Researcher: The target is the immunity protein Imm1 from Pseudomonadota, and the binder is a 63-residue minibinder.

Target sequence: MTVSISFNGCTESIVSLKELGEALNRFDEVPQFELWVSAVDGPSMCMLRNCEHAWLMYLRHEGDSGFTSIGKAGQPGNEEYTLSNGQKDEYPVAWCIQVEQCYKAIADFYVNDGARPEWIDWLES

Starting binder: QNFGDDAQSKGLRRTFERLAANGVSQETLDRFFDIFMALSLVERSKFISFLAKVAEELERLNQ

Folding the sequences together gives this model.
């Protein structure tokens, strides 16, 4: 499977699970990022991270309204994130899952041809 | 417009191409771009989805 990756606005093409894993290892060194993993003319997964806080968005196709992760249902409050263009946004803490779970979901997405990982709790937007 | 290369920016660009092909002016598209750039990630997805539905309806009407 070939995916396009956009990491803080910088794009590269990934054609193997090994390349994906190597890329994720590099990205993990950066504490704040916006990451897009996109199948060609297909679904996409976004990971938004600020240190230990992270959440996922899934699009079934370009133009989809999307799905967000839910990891801490019932937890109040927001966490601030910086988008690739420098814009600062706040999102619910309730959406956060562990950073390691985000990487596992991205790998799952890759090996399952862009399918939405079943083991994540998703909220339709 | 200076589109990024992420999935949302690509989705917006393709939607704009469909709208333009169906008579939506560049001035209107520039306004939509300004709106998009002010939205959160989740709002951006909803906005693209709405515009894609508009494009679909225009394509149906123009056939």

What is the site like?

Modeller: It is mostly strands, with aromatic and aliphatic side chains bordered by polar and acidic ones. All structures and binding effects here are computed, and none has been tested experimentally.

Researcher: The starting binder is our reference until something beats it. Its Leu41, in helix 3, packs against target Leu48 and Leu83 and makes a backbone hydrogen bond to Tyr91. Does p.Leu41Pro tighten or loosen binding?

Modeller: It loosens it greatly, by prediction. Proline rests on target Tyr91 alone, and the backbone bond disappears, as do two bonds to target Gln87. Its missing amide hydrogen and shorter reach probably both matter.

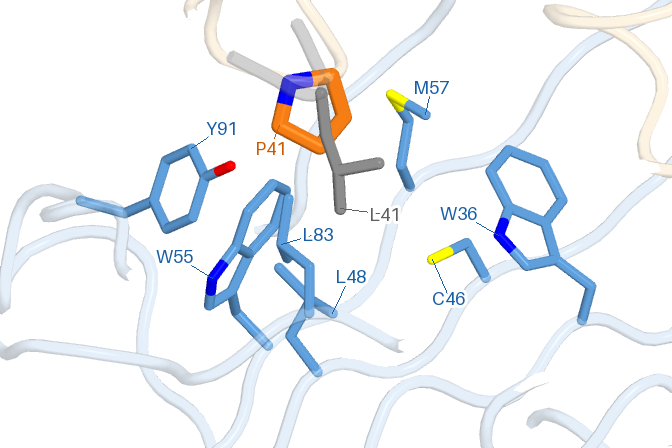
The p.Leu41Pro site, old side chain gray and new orange, with target residues including Leu48, Leu83 and Tyr91 in blue. Only one of the repeated predictions is pictured each time, with dashes for its possible hydrogen bonds; only those that persist from model to model count as bonds in the text.

Researcher: Binder Gln8, in helix 1, lies against target Trp36, while binder Arg44, in helix 3, hydrogen-bonds to target Gln87. How would you categorise p.Gln8Ile + p.Arg44Ser?

Modeller: As strongly affinity-reducing in the prediction. No reliable bound arrangement emerges, and neither mutation can be blamed separately.

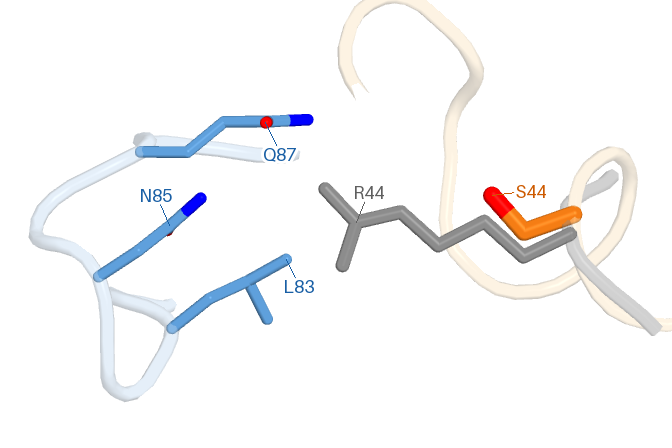
Mutation p.Arg44Ser, overlaid on the earlier pose, with target Leu83, Asn85 and Gln87.

Researcher: How does p.Leu41Gln, replacing the leucine against target Leu48 and Leu83, compare with the reference?

Modeller: It probably underperforms. Glutamine adds hydrogen bonds to target Glu34 and Asp89 but loses Leu83. Burying a polar amide among hydrophobic groups may cost more than those bonds repay.

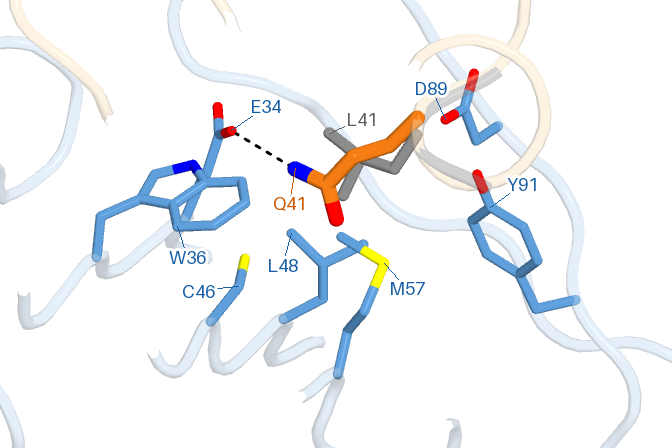
Mutation p.Leu41Gln with target Glu34, Leu48, Asp89 and Tyr91.

Researcher: Binder Asp5, in a loop, grazes target Thr11. Is binding tighter or looser with p.Asp5Ser?

Modeller: Seemingly neither, as modelled. Serine also just grazes Thr11, so the charge appears dispensable.

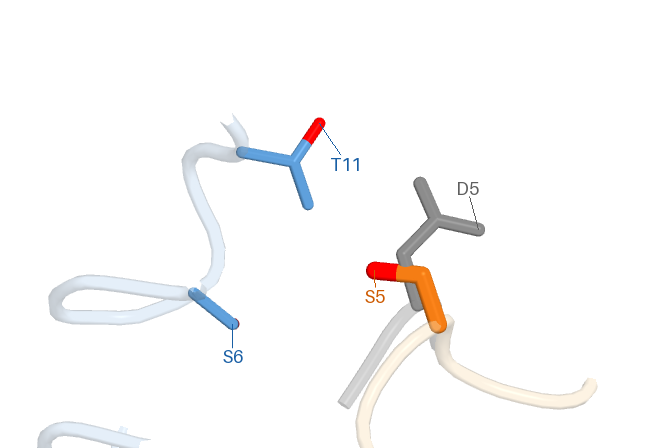
Mutation p.Asp5Ser beside target Ser6 and Thr11.

Researcher: Which category fits p.Gln8Trp, replacing the glutamine against target Trp36?

Modeller: Affinity-reducing, by a large predicted margin. Tryptophan keeps Trp36 and reaches target Met57 and Leu59, but binder Val42 loses target Trp55 and binder Ser49 loses target Ser65. Its bulk may displace helix 3.

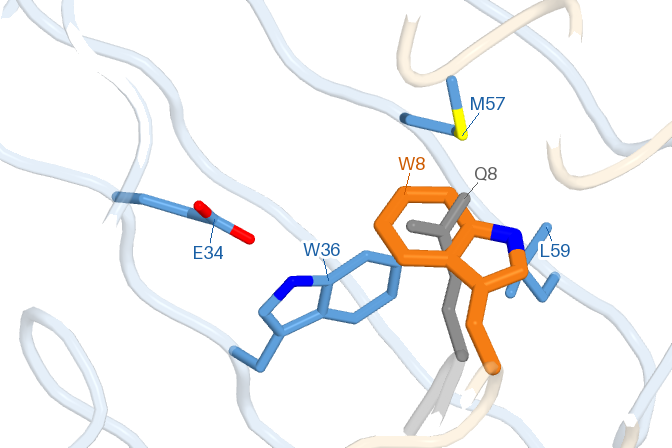
Mutation p.Gln8Trp with target Trp36, Met57 and Leu59.

Researcher: Binder Ile48, in helix 3, sits against target Gly63. How do you rate p.Ile48Val?

Modeller: It probably outperforms the reference, and takes its place. Valine only brushes Gly63, while binder Leu41 gains target Trp36 and Met57. Trimming a carbon may let the helix settle better.

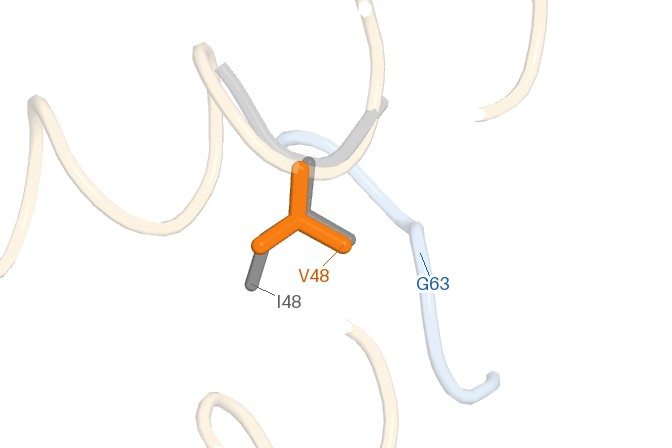
Mutation p.Ile48Val beside target Gly63.

Researcher: Binder Lys10, in helix 1, skims target Ser4 and Glu62. Does p.Lys10Ile tighten or loosen binding?

Modeller: Neither, by the look of the prediction. Isoleucine skims only Glu62, suggesting there is little interaction to lose.

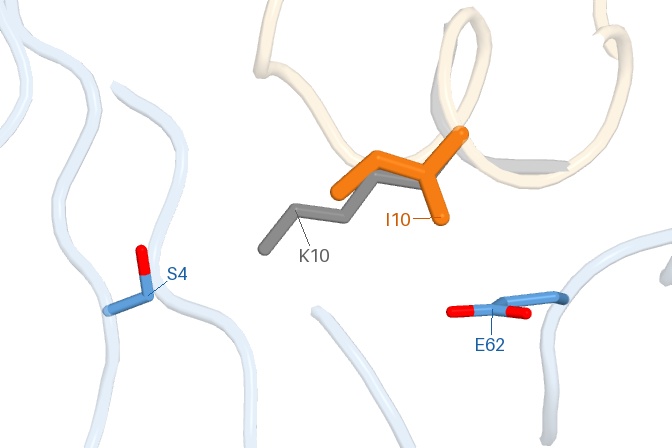
Mutation p.Lys10Ile with target Ser4 and Glu62.

Researcher: Binder Ser45, in helix 3, rests on target Ser65. How would you classify p.Ser45Ile?

Modeller: As affinity-neutral, computationally. Isoleucine adds target Trp36, Met57 and Leu59, but binder Gln8 and Leu41 lose Trp36, and binder Lys46 loses target Ser125. The gains and losses plausibly cancel.

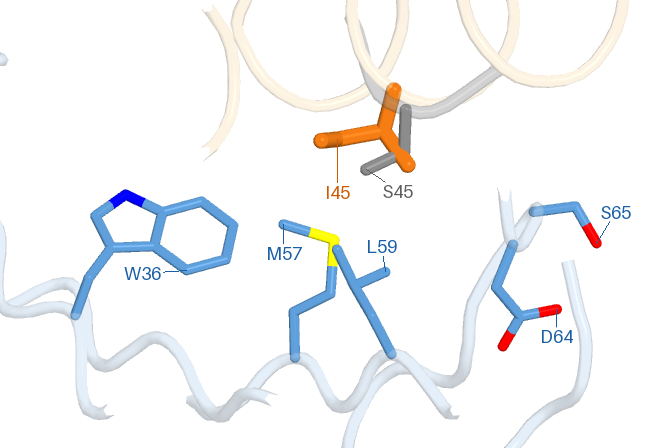
Mutation p.Ser45Ile with target Trp36, Met57, Leu59 and Ser65.

Researcher: Binder Ser40, in the loop before helix 3, contacts target Tyr91. How does the p.Ser40Asn candidate fare?

Modeller: It probably beats the reference, and is carried forward with Val48. Asparagine contacts both target Asp89 and Tyr91, and that extra reach may help. Nearby, binder Val42 gains target Met57, while binder Leu41 gives up Met57 and Trp36.

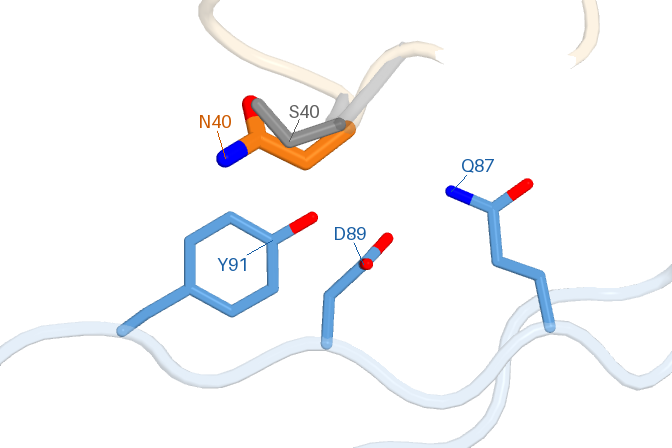
Mutation p.Ser40Asn with target Gln87, Asp89 and Tyr91.

Researcher: Binder Asp5 still grazes target Thr11, and binder Ala52, in helix 3, has no stable partner. Tighter or looser with p.Asp5Ser + p.Ala52Val?

Modeller: Tighter, as predicted by the models, so both join the reference. Ser5 now hydrogen-bonds to target Ser6 and the Gly9 backbone, and Val52 brushes target Gly63. Serine alone is neutral in the starting binder and the valine is never added alone, so the credit stays with the pair.

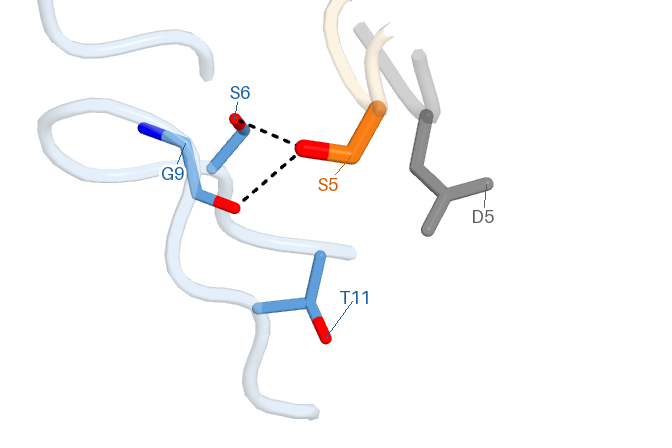
Mutation p.Asp5Ser with target Ser6, Gly9 and Thr11.

Researcher: Binder Ala7, in helix 1, lies on target Trp36, and binder Arg44 bonds to target Gln87. Which category fits p.Ala7Ile + p.Arg44Phe?

Modeller: Sharply affinity-reducing, by prediction. This candidate cannot be placed on the target with confidence. Crowding at Trp36 or replacing the arginine could be responsible, but the two effects are inseparable.

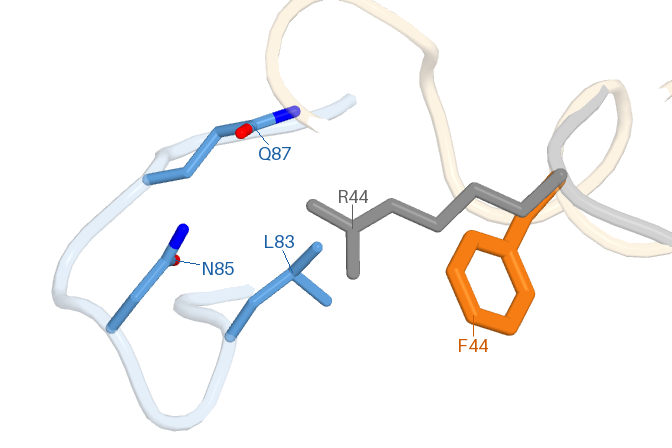
Mutation p.Arg44Phe, overlaid on the earlier pose, with target Leu83, Asn85 and Gln87.

Researcher: Binder Lys10 now hydrogen-bonds to target Ser4. How does p.Lys10Arg compare?

Modeller: It probably matches the reference. Arginine bonds to target Ser38 instead and forms a salt bridge with Glu62, perhaps an even exchange of polar partners.

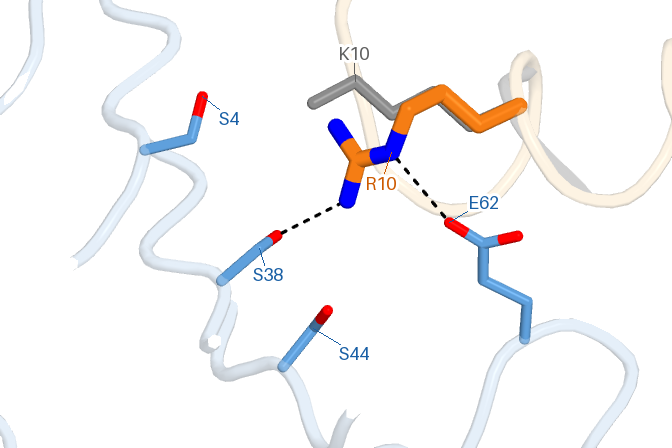
Mutation p.Lys10Arg with target Ser4, Ser38 and Glu62.

Researcher: Binder Met37, in helix 2, lightly touches target Asn85 and Gln87. Does p.Met37Glu strengthen or weaken binding?

Modeller: Seemingly neither, in the models. Glutamate stays equally peripheral. Binder Leu41 gains target Trp55 and binder Arg44 loses its bond to target Gln87, so that bond may not be essential.

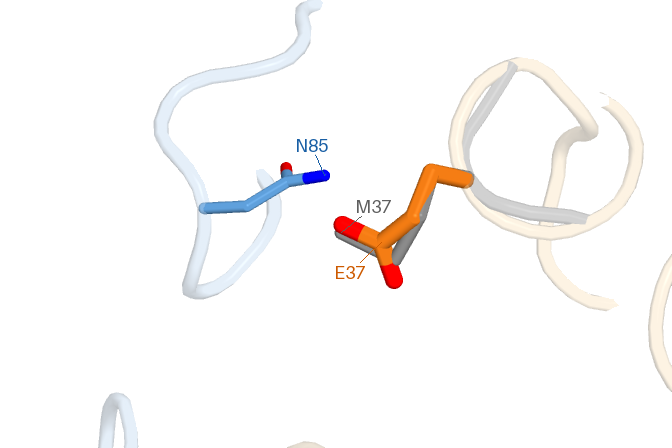
Mutation p.Met37Glu beside target Asn85.

Researcher: Binder Val48 just brushes target Gly63. How would you categorise p.Val48Ala?

Modeller: It is expected to be affinity-reducing. Alanine still brushes Gly63 and contacts are gained elsewhere, so they do not explain the drop. Given the isoleucine result, an intermediate size may fit best.

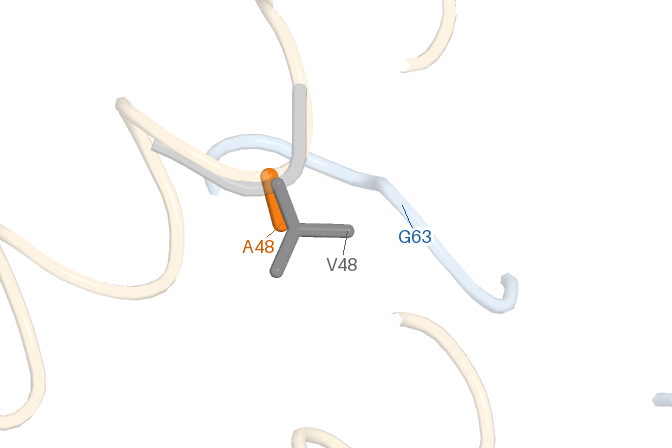
Mutation p.Val48Ala beside target Gly63.

Researcher: The binder's loop residue Asp6 lies on target Trp36, near the like-charged Glu34. How do you evaluate p.Asp6Tyr?

Modeller: It probably falls far below the reference. Tyrosine leaves Trp36 and merely skims target Ser4, Ser6 and Ser38, while binder Ser5 loses its hydrogen bonds. The ring may unseat the loop, outweighing any relief of repulsion.

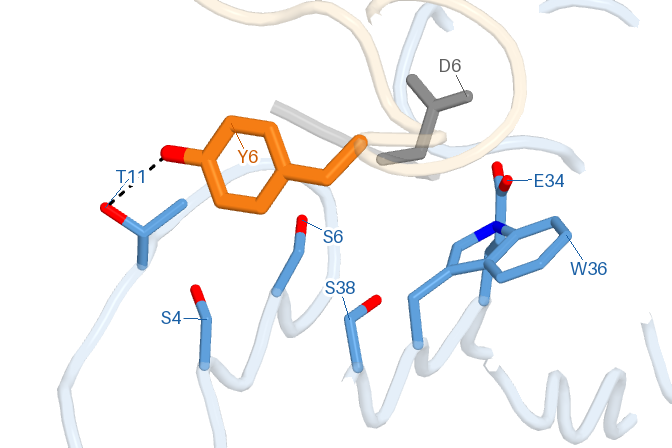
Mutation p.Asp6Tyr with target Ser4, Ser6, Glu34, Trp36 and Ser38.

Researcher: Binder Val52 grazes target Gly63. Tighter or looser with p.Val52Leu?

Modeller: Apparently neither, as computed. Leucine makes only glancing contact with target Glu62 and Gly63, so it probably buries little more surface.

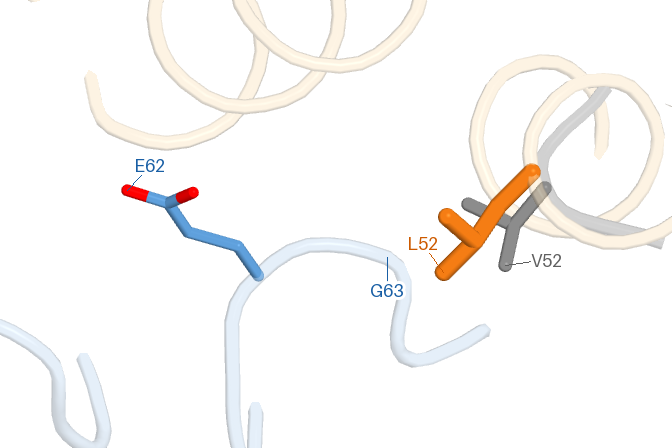
Mutation p.Val52Leu with target Glu62 and Gly63.

Researcher: Binder Gln8 still rests on target Trp36. Which class does p.Gln8Ser fall into?

Modeller: Affinity-neutral, by prediction. Serine scarcely reaches target Trp36 and Leu59, while binder Ser45 gains a bond to the target's Ser65 backbone. Position 8 seems to tolerate shrinking better than added bulk.

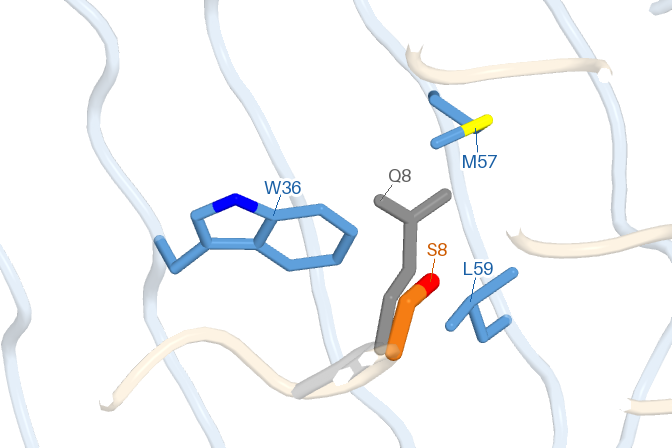
Mutation p.Gln8Ser with target Trp36, Met57 and Leu59.

Researcher: Binder Arg14, in helix 1, forms salt bridges with target Asp41 and Glu62. How does p.Arg14His compare?

Modeller: It probably equals the reference. Histidine loses the bridges but hydrogen-bonds to Glu62 and stays packed against it, which may suffice.

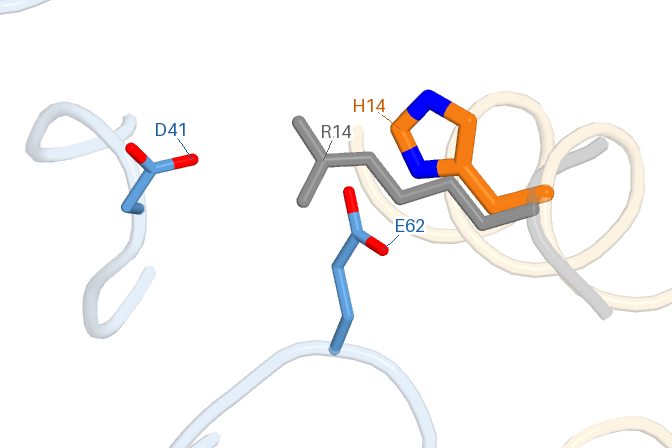
Mutation p.Arg14His with target Asp41 and Glu62.

Researcher: Which candidate is best overall?

Modeller: The one carrying p.Asp5Ser + p.Ser40Asn + p.Ile48Val + p.Ala52Val. It is predicted to be far better than the start, with a confidently modelled interface.

Its sequence: QNFGSDAQSKGLRRTFERLAANGVSQETLDRFFDIFMALNLVERSKFVSFLVKVAEELERLNQ

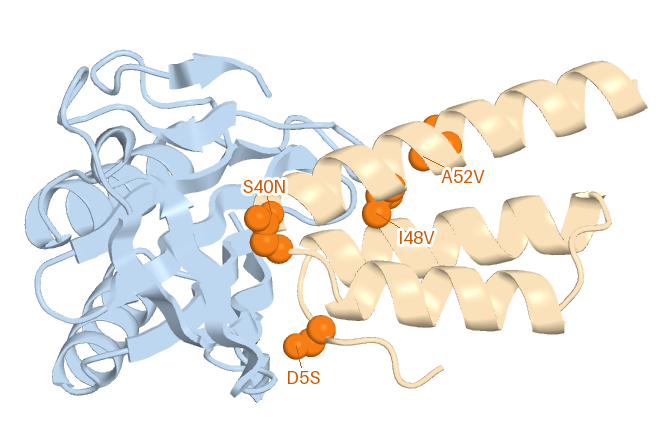
The final complex, target pale blue and binder pale orange, with side chains that differ from the start as orange spheres.

Researcher: What does this target want from a binder?

Modeller: The predictions favor a hydrophobic anchor, with binder Leu41 against target Leu48, Leu83 and Tyr91 and its backbone free to hydrogen-bond. Beside it, they favor asparagine at binder position 40 and retain Val42 against target Met57 and Trp95. Facing target Gly63, mid-sized valine suits position 48, and serine at 5 helps when paired with valine at 52.

Binder Asp6, Ala7 and Gln8 cover target Trp36, where modest side chains seem preferable. Binder positions 10, 14, 37 and 45 tolerate the replacements tried. The predictions disfavor proline or glutamine at 41, large aromatics at 6 or 8, alanine at 48, and both double mutations that replace Arg44. Extra contacts alone are a poor guide, especially when they displace existing ones.